Q: A histidine sits midway along the target's first strand, with a glutamate and a tryptophan from a 69-residue minibinder resting against it. The target is a eukaryotic tubulin/FtsZ GTPase domain-containing protein, possibly just one domain of it.

Target sequence: MREIVHIQAGQCGNQIGAKFWEVISDEHGIDPTGSYHGDSDLQLERINVYYNEATGNKYVPRAILVDLEPGTMDSVRSGPFGQIFRPDNFPL

Starting binder: DPGYGVLLVRVPRRKLYRVLRYVFESGELAELWIDRDPSDPYVDLLFIFYSRRAMRRLSRRIFRIIEEN

Predicted structure:
């Protein structure tokens, strides 16, 4: 199965990435908690390209967030979709 | 140097770690898209660097890594 993984680095990269995941999650019926609320089997098939499925029917972005500046990660996590990222998305 | 630098490259799986380690340690990366499939011995990487100068410099080393035994 095709998988697409996104790495976002630095302040600008993480700001762009946070907005990307907000937009793509809205398009696929995924809320900020990672819950799917759509009613389309086509959405669910495409979700697996961009997201990993976690316990409790939660979807977690195939995203890796890295940042060399203090506070950028806190800014992303406090954003409208910031809680969709899990500890595994922050490898450092 | 104005504008982001963009590099699309197909990397053999055996070279993936060395390429990624080099790029991450450079501090020049803004974004990376990894397009992978278990059946493909190659991985497609779309690098977005903070400058075209960085892209040009790093691309030379990336291709060298790919071309080594």

How do the two fit together?

A: The binder's second strand pairs with that target strand. Binder residues Ala30, Leu32, Ile34 and Arg36 form backbone hydrogen bonds with target residues Ala9, Ile7, Val5 and Glu3, respectively. The histidine is target His6. All structures and outcomes here are computed, and only experiments could confirm them.

Q: The first trial is Phe24Trp, in the binder's first helix. What happens?

A: Phe24 rests against target Ile7. With tryptophan, the design scores far below the start and has no reliable placement on the target. The larger ring may not fit beside the paired strands.

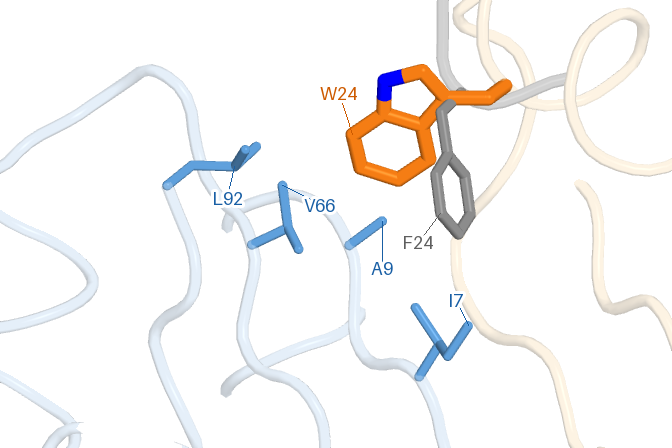
Phe24Trp near target Ile7, Ala9 and Val66, with the old side chain gray, the new one orange and target residues blue. These views use one predicted model apiece and draw its polar contacts as dashes; a bond that most other predictions lack is treated as absent in the text.

Q: What about Glu31Leu, on the pairing strand?

A: Glu31 hydrogen-bonds to target His6 and lies against both His6 and Ile16. The variant is a much poorer predicted binder. Its position is uncertain, but a leucine side chain cannot form that hydrogen bond, which may account for part of the loss.

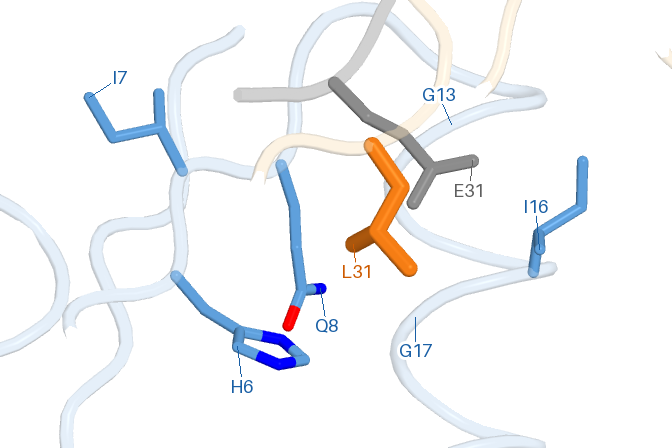
Glu31Leu beside target His6, Gln8 and Ile16.

Q: Arg36Lys keeps a positive charge. How does it fare?

A: Besides its backbone bond, Arg36 leans on target Glu3 and forms a salt bridge with it, while sitting near the like charge of target Arg62. Lysine scores below the start. No dependable arrangement emerges, so the contacts offer no explanation.

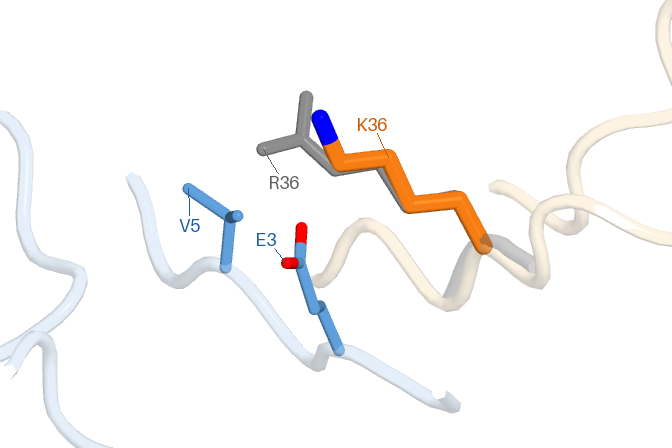
Arg36Lys with target Glu3 and Val5.

Q: And Asp35Pro/Arg36Glu?

A: Both original residues form salt bridges, Asp35 with target Arg2 and Arg36 with target Glu3. The pair is predicted to destabilize the complex greatly, and the binding geometry becomes unclear. Proline could distort the strand and glutamate could repel Glu3, but this trial cannot separate the two.

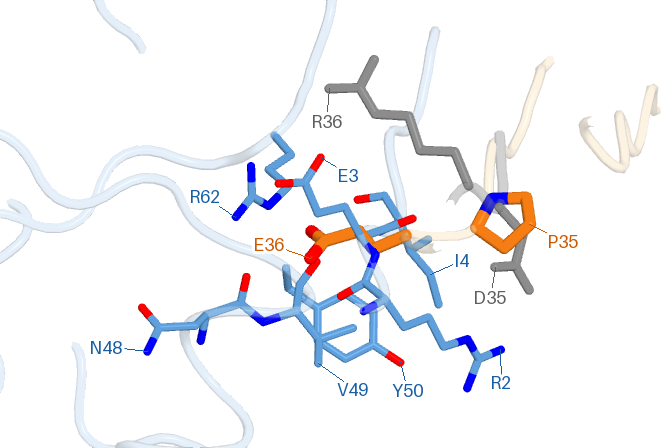
Asp35Pro/Arg36Glu laid onto the earlier design's pose, near target Arg2, Glu3 and Arg62.

Q: What does Trp33His/Asp37Glu do?

A: Trp33 spreads across target Ile4, His6 and Phe20, while Asp37 only grazes target Met1 and Arg2. The modelled interaction gets much weaker, leaving no trustworthy picture of the new contacts. A smaller, more polar histidine probably covers that patch poorly, though the other swap may contribute.

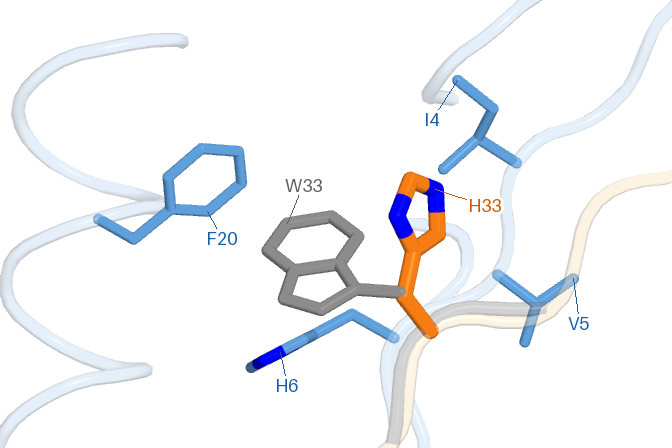
Trp33His laid onto the earlier design's pose, with target Ile4, His6 and Phe20.

Q: Pro38Asp lies in the loop after the strand. What is its effect?

A: Pro38 just brushes target Met1. The variant scores above the start and becomes the best design so far. Asp38 also hardly reaches Met1, but binder Asp37 now settles against target Arg2, and binder Arg36 is no longer close to target Arg62. Replacing the rigid proline may let the end of the strand sit more comfortably.

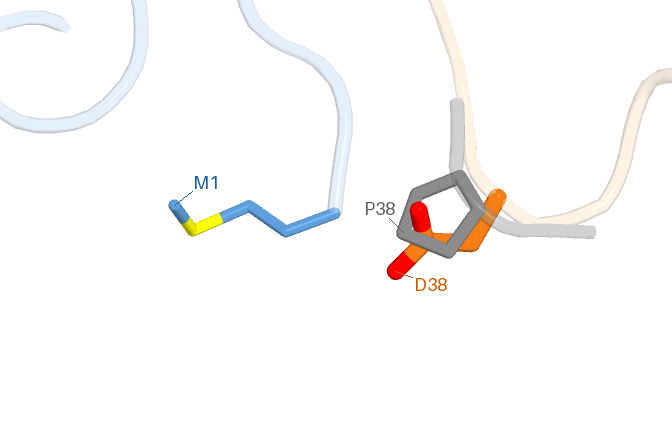
Pro38Asp next to target Met1.

Q: With Asp38 carried forward, how does Leu32Tyr/Trp33Leu compare?

A: Leu32 meets target Ile7 through both backbone bonding and packing, and Trp33 covers target Ile4, His6 and Phe20. This pair scores far below the best design so far, with no clear binding mode. Tyrosine may crowd Ile7 while leucine leaves the broad patch partly bare; either or both could be responsible.

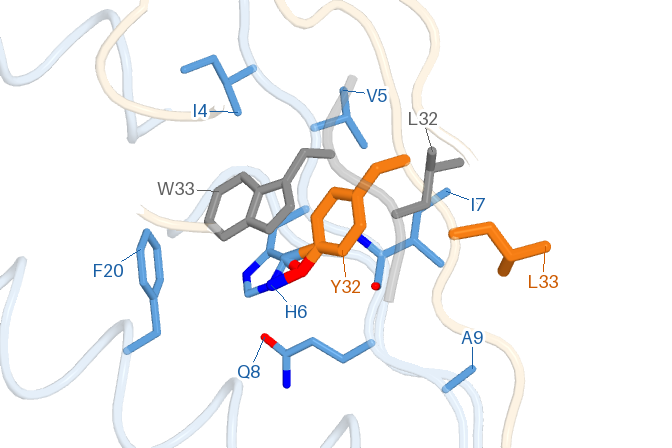
Leu32Tyr/Trp33Leu facing target Ile4, His6, Ile7 and Phe20.

Q: What comes of Ala30Val?

A: Ala30 makes the backbone bond to target Ala9. Valine gives a much better predicted binder and is carried forward. That bond stays, although binder Tyr50 loses its hydrogen bonds to the backbone of target Ala9 and Gly13. These contacts don't explain the gain. One possibility is that valine, whose branched side chain favors strands, steadies this end of the pairing.

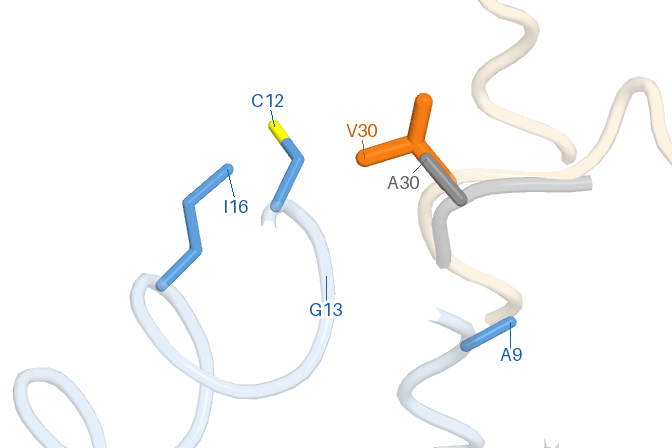
Ala30Val near target Ala9, Cys12, Gly13 and Ile16.

Q: How about Leu20Ile/Phe24Leu in the first helix?

A: Leu20 has no consistent contact with the target, and Phe24 lies against target Ile7. The modelled interaction gets stronger, so both swaps join Val30 and Asp38 in the best design so far. Ile20 now grazes Ile7, and Leu24 lightly touches target Ile7 and Val66. The helix may fit more easily with these aliphatic side chains, but neither swap can be credited alone.

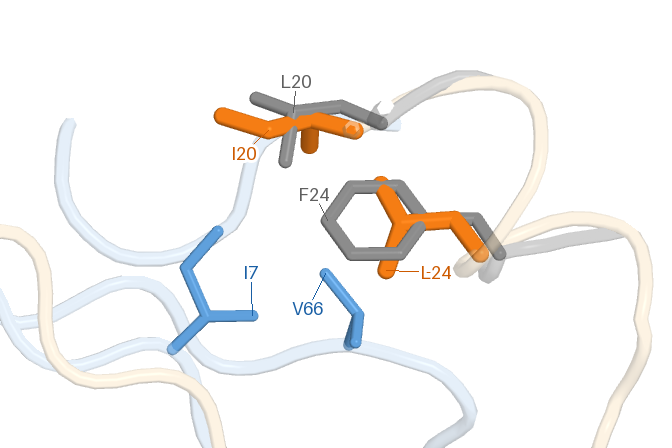
Leu20Ile/Phe24Leu with target Ile7 and Val66.

Q: Glu31Asp shortens a side chain and keeps its charge. What follows?

A: In the best design so far, Glu31 hydrogen-bonds to target His6 and rests against it. Aspartate is predicted to destabilize the complex substantially. Both contacts with His6 survive, but binder Val30 loses the packing it now has against target Cys12. Reaching the histidine with a shorter side chain may pull the strand out of position.

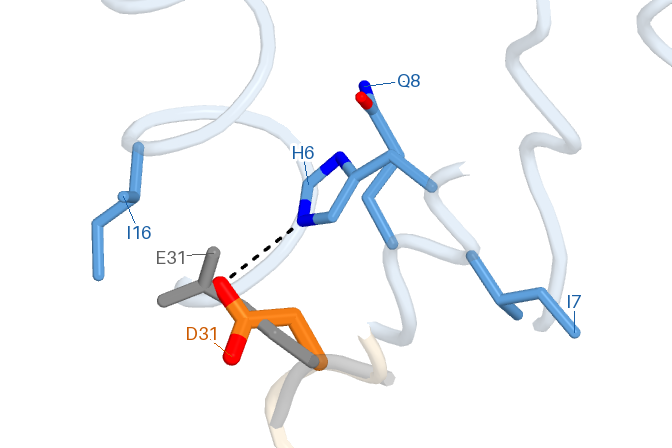
Glu31Asp beside target His6, Gln8 and Ile16.

Q: What is the result of Tyr4Phe/Leu32Met?

A: Binder Tyr4, in a loop, skims target Cys12 and Ile16, while Leu32 pairs with and leans on target Ile7. The variant scores about level with the best design so far and is not kept. Both new residues reproduce the old contacts. This suggests that the tyrosine hydroxyl is dispensable and that flexible, nonpolar methionine can stand in for leucine.

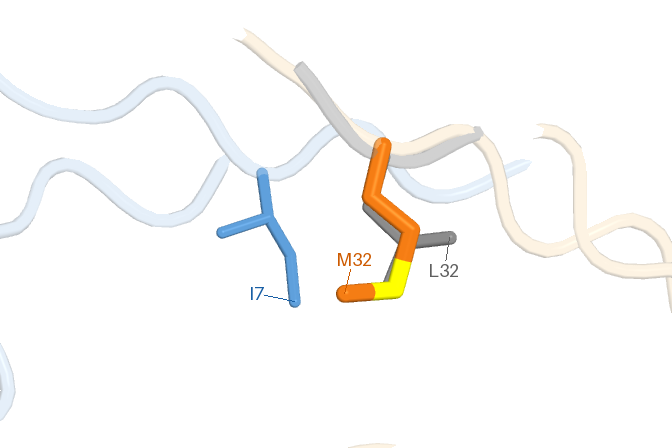
Leu32Met against target Ile7.

Q: And Leu32His/Arg36Trp?

A: Leu32 sits against target Ile7, and Arg36 has its backbone bond, packing and salt bridge with target Glu3. The result is a far poorer predicted binder whose placement is unresolved. Histidine brings polarity to a nonpolar contact, and tryptophan trades charge for bulk. This trial alone cannot say which matters.

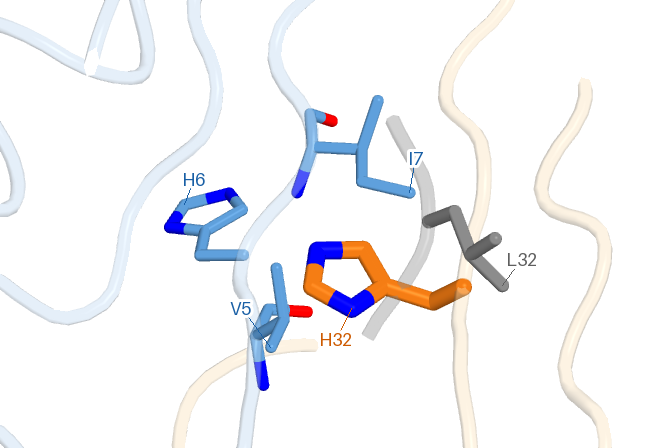
Leu32His with target Val5, His6 and Ile7.

Q: What happens with Ile34Arg?

A: Ile34 bonds to the backbone of target Val5 and nestles against Val5 and Ile7. With arginine, the modelled interaction gets far weaker, and the binder finds no convincing position. A long, charged side chain is probably ill suited to these two hydrophobic neighbors.

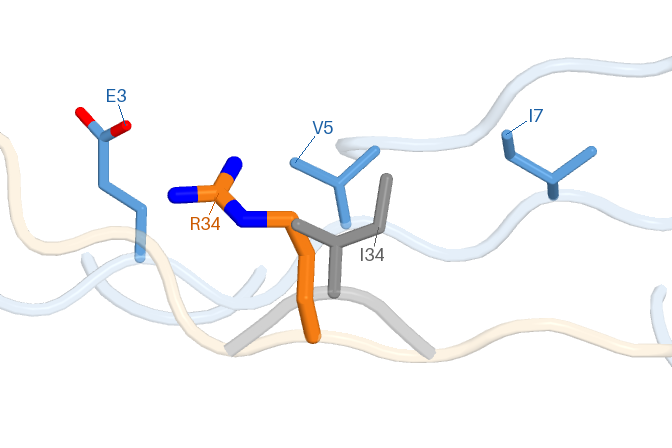
Ile34Arg laid onto the earlier design's pose, near target Glu3, Val5 and Ile7.

Q: How does Arg36Ser fare?

A: Arg36 holds target Glu3 by backbone bond, packing and salt bridge. Serine leaves predicted binding essentially unchanged, and arginine stays. Only the backbone bond remains in the variant, so the salt bridge appears optional here. Lysine kept the charge yet scored lower in the starting design, which also suggests that charge alone doesn't decide this position.

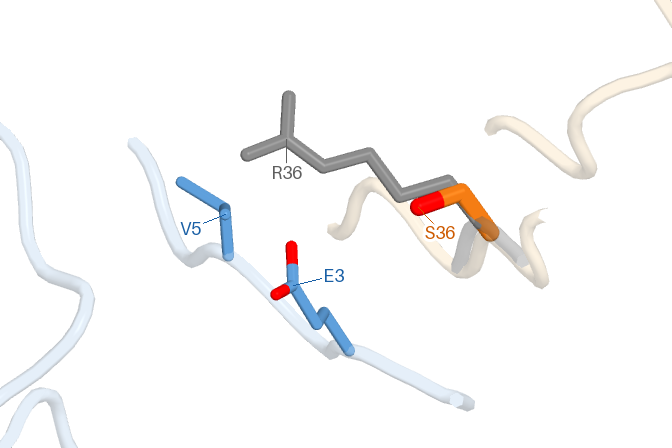
Arg36Ser with target Glu3 and Val5.

Q: What about Ile34His/Asp35Leu?

A: Ile34 contacts target Val5 and Ile7, while Asp35 forms a salt bridge with target Arg2 and lies against target Ile4. Together the swaps score far below the best design so far, and the new contacts cannot be read reliably. A polar residue at binder position 34 may be the trouble, as with arginine, but losing the salt bridge could also count.

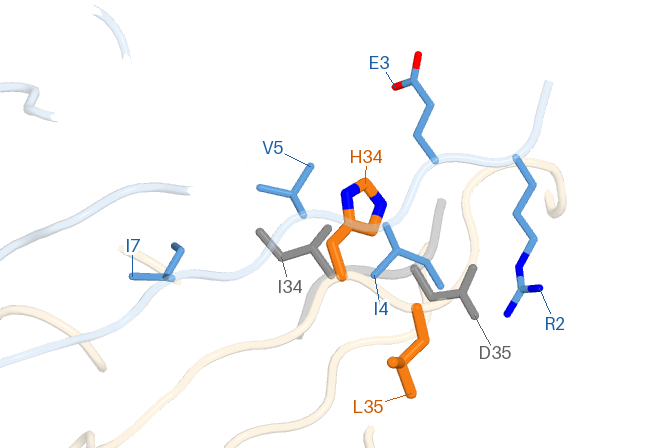
Ile34His/Asp35Leu laid onto the earlier design's pose, with target Arg2, Ile4, Val5 and Ile7.

Q: What does Glu31Lys/Asp38Gly do?

A: Glu31 has its hydrogen bond and packing with target His6, and Asp38 brushes target Met1. The pair is predicted to destabilize the complex greatly. Lys31 and Gly38 keep those same contacts, so the cause isn't visible there. Reversing the charge beside His6 or loosening the loop with glycine could each play a part.

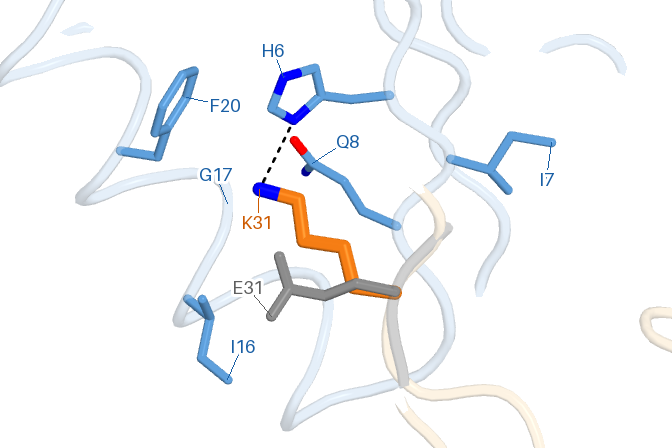
Glu31Lys near target His6, Gln8, Ile16 and Phe20.

Q: And Leu32His by itself?

A: Leu32 has its backbone bond and hydrophobic contact with target Ile7. Histidine makes a much poorer predicted binder, with no well-defined complex. This swap is therefore enough to cause a large loss without Arg36Trp. Given the methionine and tyrosine variants, the position seems to prefer a nonpolar chain to a ring bearing polar groups.

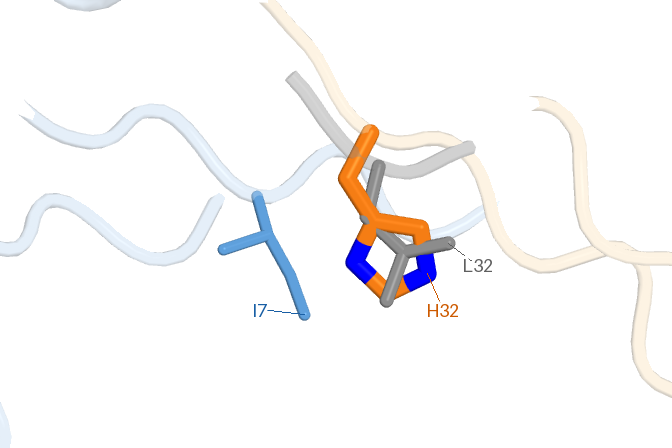
Leu32His against target Ile7.

Q: Which design comes out best overall?

A: The one carrying Leu20Ile/Phe24Leu/Ala30Val/Pro38Asp, which scores far above the start and has a confidently predicted interface.

Final binder: DPGYGVLLVRVPRRKLYRVIRYVLESGELVELWIDRDDSDPYVDLLFIFYSRRAMRRLSRRIFRIIEEN

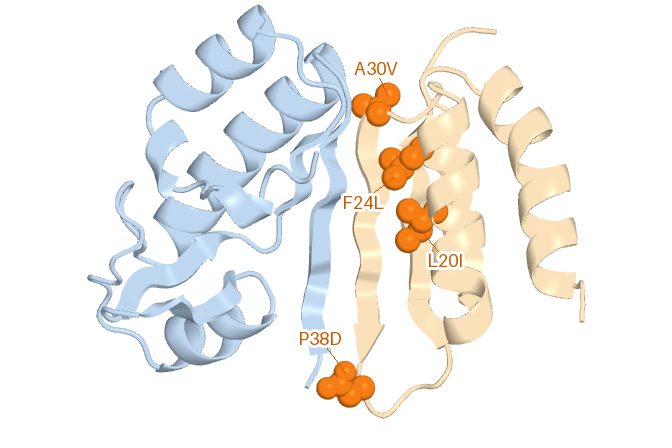
The whole final complex, with the target pale blue, the binder pale orange and the side chains that differ from the start as orange spheres.

Q: What does this target want from a binder?

A: The predictions favor a strand that pairs through binder positions 30, 32, 34 and 36 with target Ala9, Ile7, Val5 and Glu3. They favor valine over alanine at 30, leucine or perhaps methionine at 32, and isoleucine at 34, while 36 accepts arginine or serine. Between these, the best design has Glu31 reaching target His6, Trp33 covering target Ile4, His6 and Phe20, and Asp35 meeting target Arg2, although positions 33 and 35 change only in paired swaps.

Around the strand, binder Leu29, Asp37 and Tyr50 rest against target Ala9, Arg2 and Cys12, respectively. The predictions also prefer Ile20 together with Leu24 in the binder's helix, and aspartate over proline at 38. They disfavor tryptophan at 24, leucine or aspartate at 31, histidine at 32, arginine at 34 and lysine at 36. Paired swaps also cast doubt on lysine at 31, smaller residues at 33 and proline within the strand.